# Designing a minibinder for the DOMON domain of ferric-chelate reductase 1

The target is the DOMON domain of bovine ferric-chelate reductase 1.

Target sequence: ERACVLLSFTRDDQSVMVEMSGPSKGYLSVAFSHDRWMGDDDAYVCILEDQIVHIQPSHLTGRSHPIMDFGDPLEDMAWRLVDGVMQCSFRRNITLPGVKNRFDLNASYYIFVADG

Starting binder: NLFNSSSVSKQKVNIDEKSSPFNTPVFLFFPKDMSEKKKKKLEKLLEEFKKKMEKAKTKKELEKLMEDFRKEIFSQ

Predicted starting complex, target first:
């Protein structure tokens, strides 16, 4: 009974705004990967807990469970819940030099999207 | 868990692709078990939306188009 997930990128010279939305009672997530397999991926999870959405940078190491990262520089985090549809967004600089597990978003990637 | 194979959709995407304030790259990710008929219907709606997005002249217009599109695709 799962629906699609909508993903959009709005880019200016220095940053990209990422928005994802879809029906969910638990989470929506996106990961950027250099190859067709999940592992060593730059990832972000939007988690619904008690009517609040938490937007959390994370990374994948080839395990099924993301490792949450704290202190990563996300800006303009926002979310809405409309008729069972979760909408979440954040802004990130295209490059984050020296920040572990954050990819340069000046490139092509395999993108994995999951929901639950 | 969050990224197990049954729940994962993937696409190769060029994030470096240049966008205008009013022509934002937009992608739909489909679960593996969605019928081809439904996928084609949603892809047609996406193409129609992209054409409308090309005509938007303000951020408010784009925001309304995005809102209408979300309502349309998630009402299926």
């Amino acid at each position: 009974e799962r629906a699609c997930v909508l993903l959009s990128f709005t880019r200016d010279d220095q940053s990209v705004m990422v928005e994802m939305s879809g029906p969910s009672k638990g989470y929506l997530s996106v990961a950027f990967s250099h190859d067709r397999w999940m592992g060593d991926d730059d990832a972000y999870v939007c988690i619904l807990e008690d009517q609040i959405v938490h937007i959390q940078p994370s990374h994948l190491t080839g395990r099924s469970h993301p490792i949450m990262d704290f202190g990563d520089p996300l800006e303009d985090m926002a979310w809405r819940l409309v008729d069972g549809v979760m909408q979440c967004s954040f802004r990130r600089n295209i490059t984050l030099p020296g920040v572990k597990n954050r990819f340069d978003l000046n490139a092509s990637y395999y993108i994995f999207v999951a929901d639950g | 868990n969050l990224f197990n194979s049954s729940s994962v959709s993937k696409q190769k995407v060029n994030i470096d692709e240049k966008s205008s304030p009013f022509n934002t790259p937009v992608f739909l990710f489909f679960p593996k078990d969605m019928s081809e008929k439904k996928k084609k219907k949603l892809e047609k709606l996406l193409e129609e939306f992209k054409k409308k997005m090309e005509k938007a002249k303000t951020k408010k217009e784009l925001e309304k188009l995005m809102e209408d599109f979300r309502k349309e695709i998630f009402s299926q």

Every structure and binding verdict here comes from prediction, not from experiment.

## The first helix and the strands

According to the prediction, the candidate with L2→E and Q11→E binds no differently from the baseline, which is the starting binder. L2 rests against the target's Y27 and P66, while E2 only grazes the target's R2. In the first strand, position 11 loses its backbone hydrogen bond to the target's I111. The contacts don't explain why these losses cost so little.

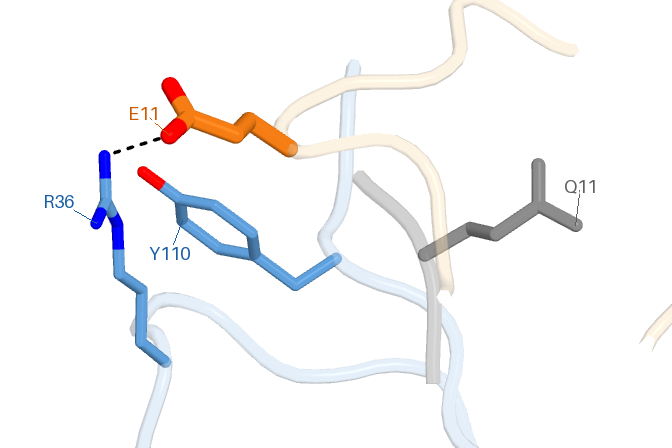
Q11→E near the target's R36 and Y110, with the old binder overlaid on the new pose, the old side chain gray, the new one orange and target residues blue. In every panel, a dashed line is a polar contact in that particular model; only those that persist from model to model count as bonds in the text.

The next candidate is L2→P, and the computed verdict is neutral. Proline keeps leucine's contacts with the target's Y27 and P66, and it generally fits well at the start of a helix.

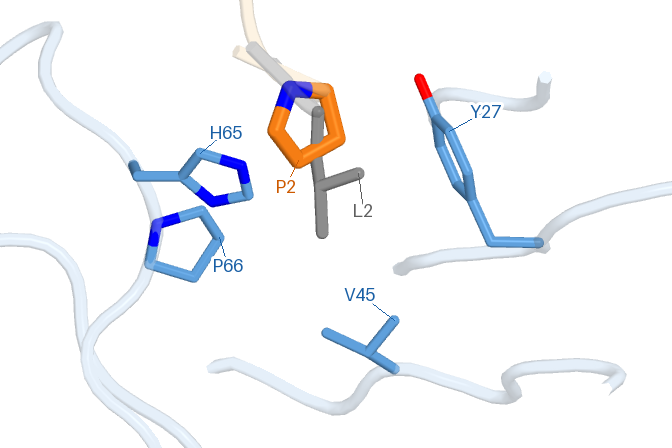
L2→P with the target's Y27, V45, H65 and P66.

As far as predicted binding goes, F74→Y in the third helix is neutral. F74 lies against the target's C4, S21, G22, P23 and V85. Tyrosine keeps most of that and hydrogen-bonds to the backbone of C4, S21 and G22. These bonds may simply repay the cost of taking a hydroxyl out of water.

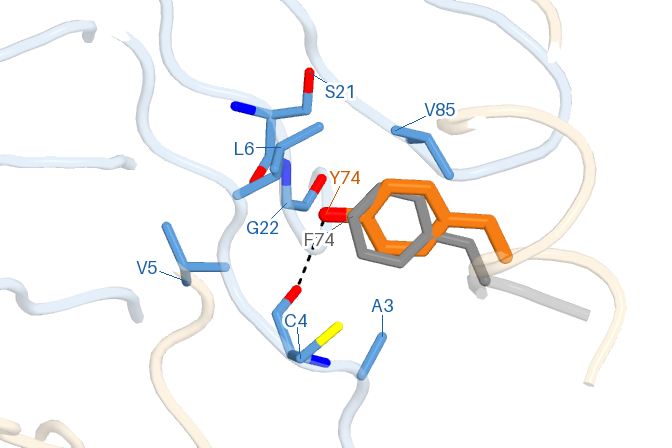
F74→Y among the target's C4, S21, G22 and V85.

The candidate carrying V26→N and M66→Q is expected to bind about as well as the baseline. In the second strand, N26 keeps valine's contact with the target's L6 and also reaches the target's S8. Position 66, in the third helix, only skims the target with either residue, so polar side chains seem acceptable at both sites.

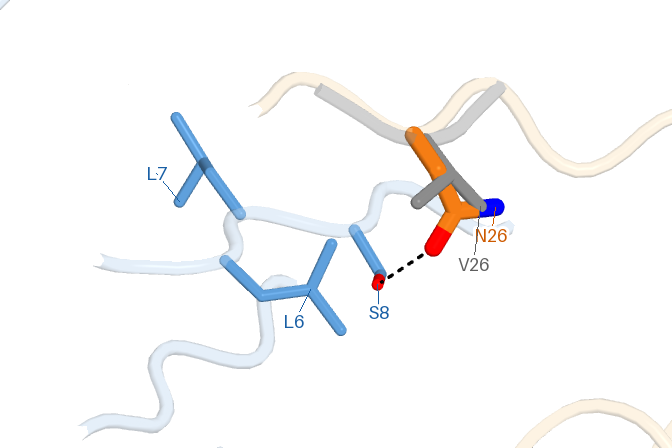
V26→N beside the target's L6, L7 and S8.

With L2→Q in place, the modelled binder appears to match the baseline. Glutamine gives up the target's P66 and only brushes its Y27, another sign that leucine's contacts here matter little.

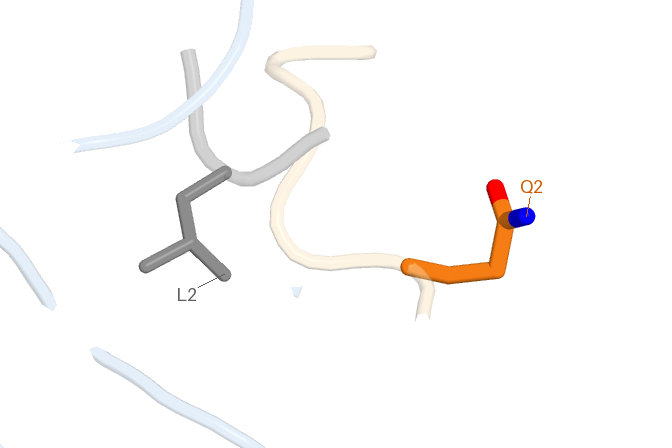
L2→Q, with the old binder overlaid on the new pose and no target residue near enough to draw.

## Strand pairing and the neighbouring loops

The prediction has the candidate with L28→E and F29→V binding far worse than the baseline. L28 originally touches the target's L6, while F29 pairs its backbone with the target's V5 and sets its ring against L7, I111 and V113. V29 touches only the target's C4. The second strand also slips by one residue: E28 replaces F27 as the partner of the target's L7, and V26 replaces P25 opposite its F9. Either the lost ring or the new charge could be responsible.

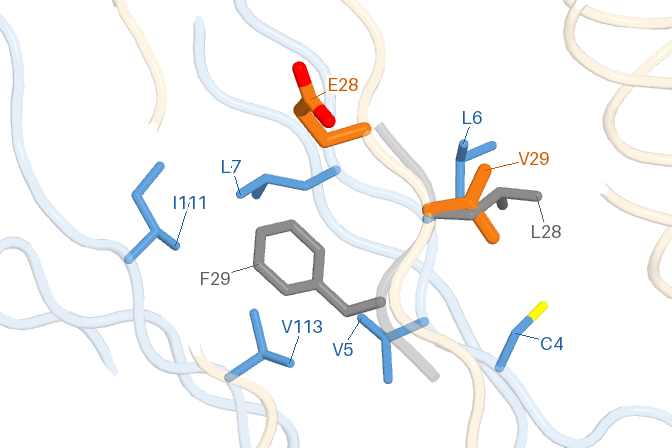
F29→V and L28→E with the target's V5, L6, L7, I111 and V113.

For S9→V together with P31→Y, the computed verdict is strongly destabilizing for binding. S9 pairs with the backbone of the target's V113, but V9 pairs with I111, suggesting that the first strand has shifted. In the loop after the second strand, Y31 exchanges proline's contacts with the target's R2 and A3 for one with C4. The effects of the two mutations can't be separated.

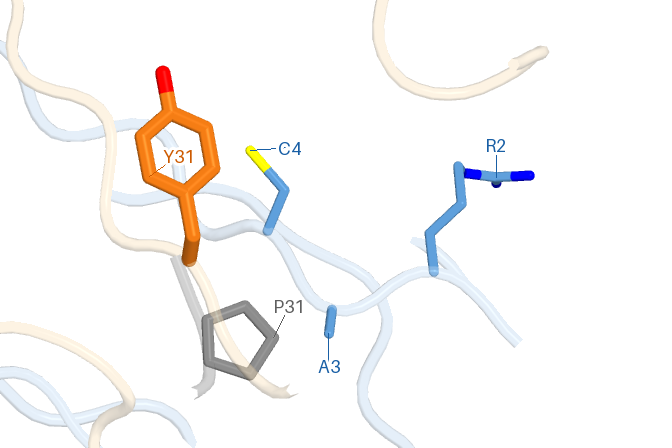
P31→Y beside the target's R2, A3 and C4.

For binding the target, I15→T is predicted to be neutral. I15, in the loop after the first strand, nestles against the target's F32, L105 and Y109 and pairs with the backbone of A107. Threonine keeps F32 and the pairing, and adds hydrogen bonds to the target's A107 and R11. These may offset the lost hydrophobic contact.

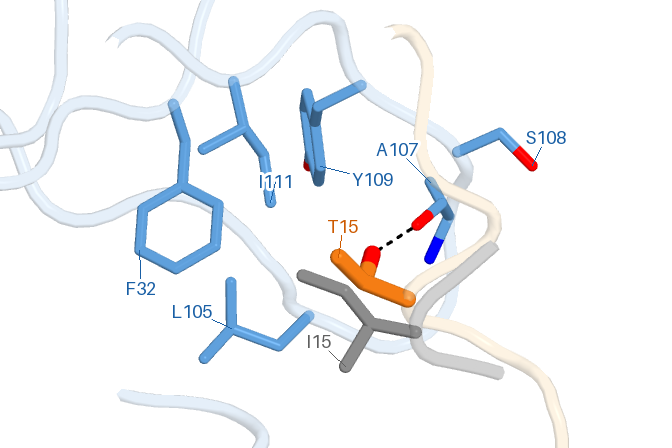
I15→T among the target's F32, L105, A107 and Y109.

The I15→V candidate should bind about as well as the baseline, going by the model. Like threonine, valine loses the target's L105 and Y109, keeps F32 and A107, and gains a backbone hydrogen bond to R11. Since it has no hydroxyl, a small branched side chain with the backbone in place seems sufficient.

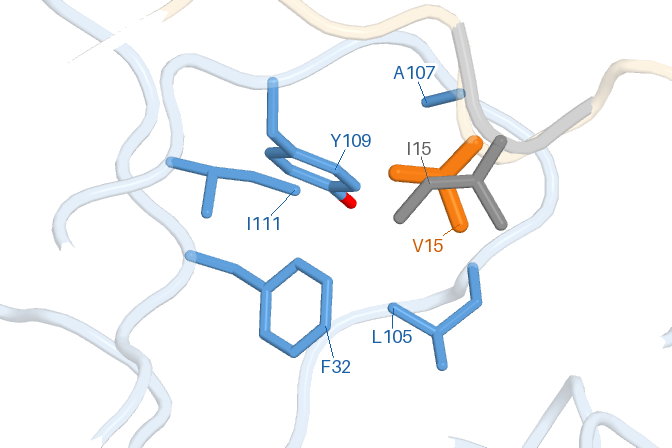
I15→V among the target's F32, L105, A107 and Y109.

## The aromatic contacts and the second strand

With F3→Y in place, the binder is predicted to equal the baseline. F3 reaches from the first helix into a largely hydrophobic pocket lined by the target's S29, V30, A31, M38, L60, P66, F112 and A114. Tyrosine loses V30, A31 and F112 but hydrogen-bonds to S29, which plausibly lets the pocket accommodate its hydroxyl.

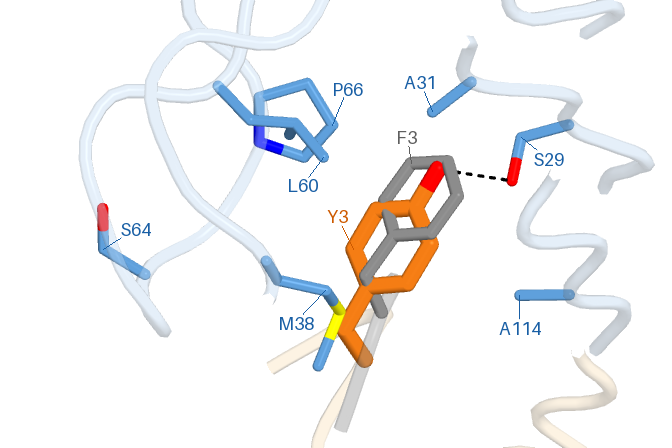
F3→Y with the target's S29, A31, M38, L60, P66 and A114.

According to the prediction, the P25→Q candidate binds better than the baseline. Both residues pair with the backbone of the target's F9, and the gains appear next door. The binder's N23 now lies against the target's R11 and pairs with its backbone, while the binder's T24 hydrogen-bonds to the target's T10. Proline lacks a backbone NH and restricts the chain, so replacing it probably lets the strand pairing extend. Q25 is carried forward into the new baseline.

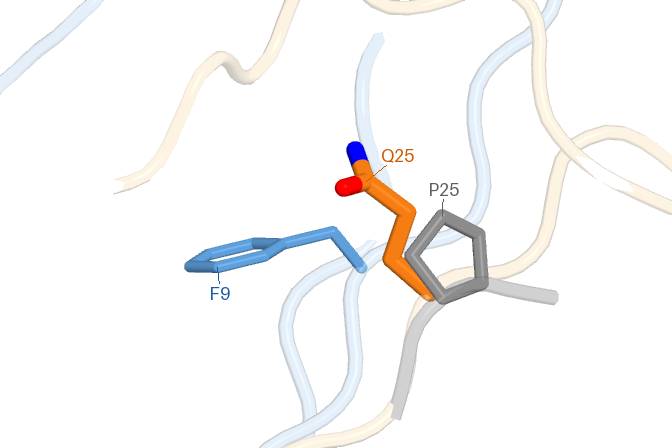
P25→Q opposite the target's F9.

Next come N23→V and F74→M, with a computed verdict of destabilizing for binding. V23 loses asparagine's hydrogen bonds to the target's R11 and hardly meets the target at all. M74 keeps the target's S21, G22 and V85 but no longer covers A3, C4 and L6. Farther away, the binder's I15 loses its pairing with the target's A107. Either mutation could account for the decline.

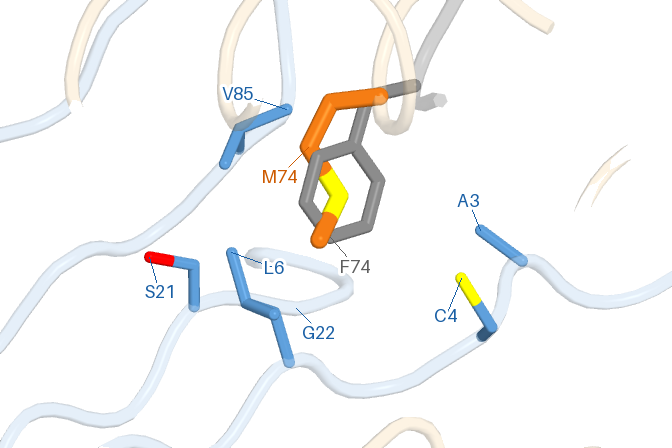
F74→M among the target's A3, C4, L6, S21, G22 and V85.

As far as modelled binding goes, F27→L with L28→G is neutral. L27 preserves both the backbone pairing with the target's L7 and the contact with its F9. G28 largely gives up the target's L6, while a salt bridge appears between the binder's D33 and the target's R2. Neither large side chain looks essential, so the earlier drop with L28→E and F29→V probably involves more than losing leucine.

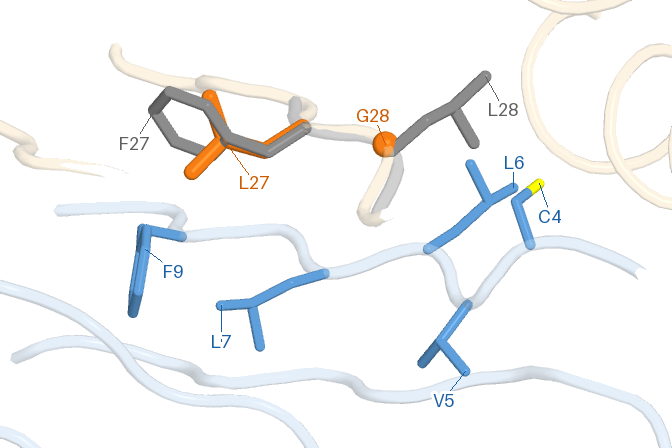
F27→L and L28→G along the target's V5, L6, L7 and F9.

## Along the first strand and its surroundings

The S9→G candidate is predicted to bind about as well as the baseline. Glycine keeps the backbone pairing with the target's V113, the one that valine loses in the earlier double mutant. This position appears to contribute through its main chain.

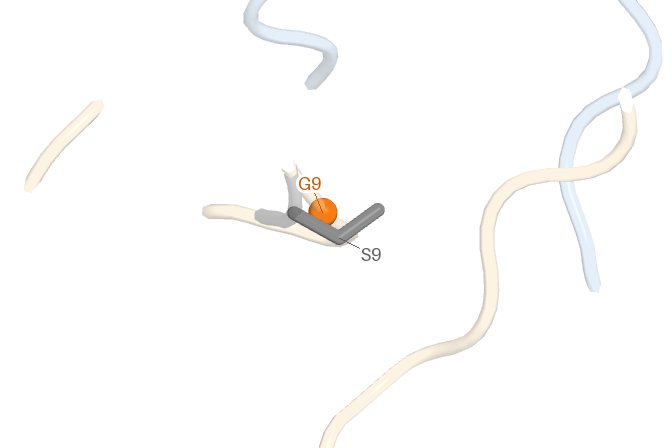
S9→G, with no target residue close enough to be shown.

With L2→F in place, the binder appears in the model to match the baseline. Phenylalanine keeps the contacts with the target's Y27 and P66, including a backbone hydrogen bond to Y27, but loses one that leucine makes with the target's V45 in this baseline. Extra bulk brings no evident benefit.

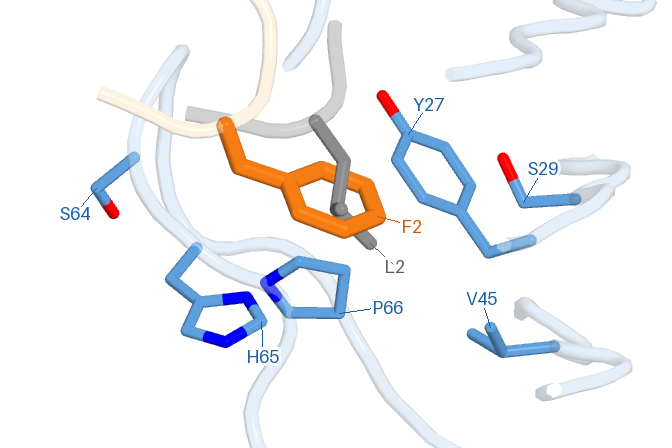
L2→F near the target's Y27, V45, H65 and P66.

By the prediction, the candidate with V13→Y and L28→K binds far worse than the baseline. Y13 retains valine's backbone pairing with the target's Y109 and its contact with I111, but the binder's nearby I15 loses the target's A107 and Y109. K28 and the binder's R70 both lose their hold on the target's L6. Tyrosine may crowd its neighbours, or a charge may sit poorly beside L6. The latter would fit the results with E28 and G28, though no mutation at 28 is tested alone.

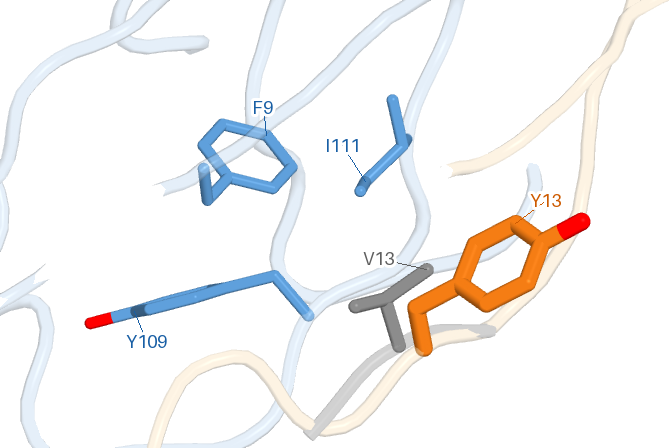
V13→Y with the target's F9, Y109 and I111.

## Around the two N-termini

For K38→Q in the second helix, the computed verdict is neutral. Lysine only skirts the target's E1 and R2, and glutamine only E1, so the charge probably contributes little.

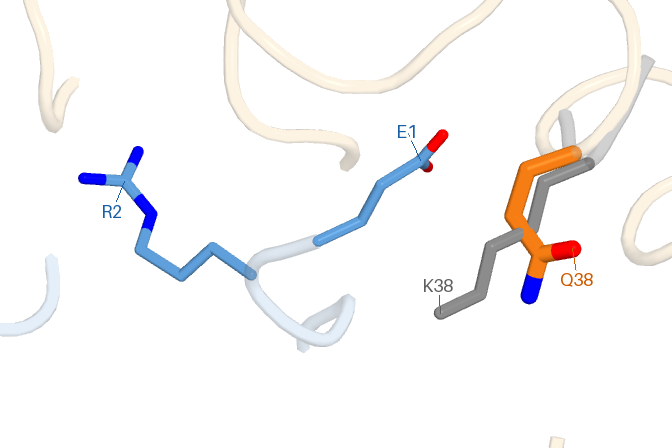
K38→Q near the target's E1 and R2.

In terms of predicted binding, N1→D is neutral. N1 makes faint contact with the target's S64 and H65, whereas aspartate settles against S64 and hydrogen-bonds to H65. Such bonds at a chain end may be little better than bonds to water.

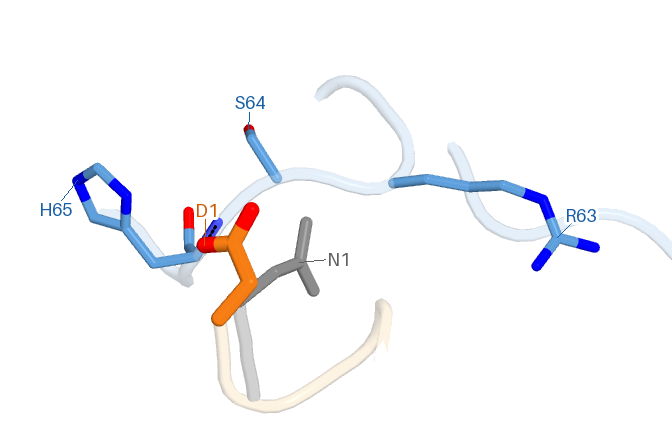
N1→D beside the target's R63, S64 and H65.

The candidate with S6→G and S7→L is predicted to bind better than the baseline. At the junction of the first helix and strand, S6 hydrogen-bonds to the target's R2 and S7 to its D115. Afterwards, both positions bond to R2 through their backbones, G6 pairs with D115, and L7 leans on the target's F112. The binder's V8 also gains backbone pairing with the target's V113, and its F3 adds the target's V30 and A43. Glycine's flexibility may allow a closer approach while leucine adds hydrophobic cover, but neither can be credited alone. Both mutations are carried forward.

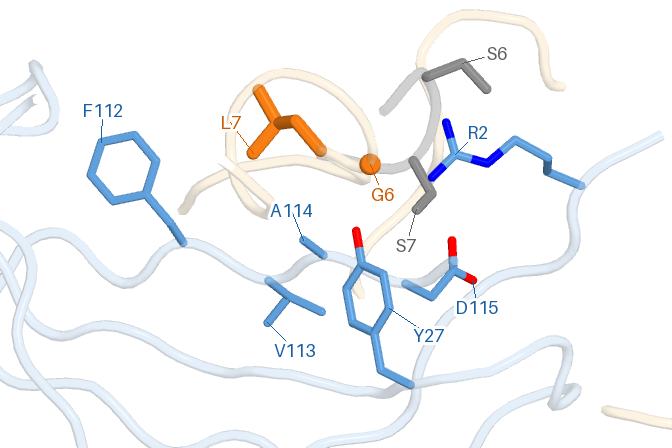
S6→G and S7→L with the target's R2, F112, V113 and D115, the old binder overlaid on the new pose.

## What this target wants

The best design overall combines S6→G, S7→L and P25→Q. It has a confidently modelled interface and is predicted to bind far better than the starting binder.

Final binder: NLFNSGLVSKQKVNIDEKSSPFNTQVFLFFPKDMSEKKKKKLEKLLEEFKKKMEKAKTKKELEKLMEDFRKEIFSQ

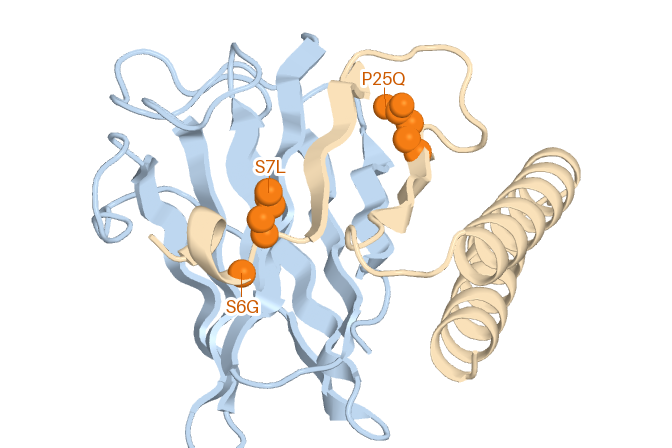
The final complex, with the target pale blue, the binder pale orange and side chains that differ from the start as orange spheres.

Above all, the predictions favor continuous backbone pairing along two target strands. Binder residues 6 to 15 follow the target from D115 to A107, and residues 23 to 29 follow it from R11 to V5. Both improvements extend this pairing, one with glutamine replacing proline at 25 and the other with glycine and leucine at 6 and 7.

For side chains, the predictions favor aromatic rings at binder positions 3 and 74, where phenylalanine and tyrosine do equally well. Position 27 accepts phenylalanine or leucine, and 15 accepts isoleucine, valine or threonine. Position 2 is permissive, and the changes tried at 1, 26, 38 and 66 make little difference.

The models argue against mutations that shift a strand's register or coincide with I15 leaving the target's A107. Every predicted loss comes from a double mutation, so the cautious reading is to retain the binder's V13, N23, F29 and P31, keep position 9 small, and avoid a charge at 28.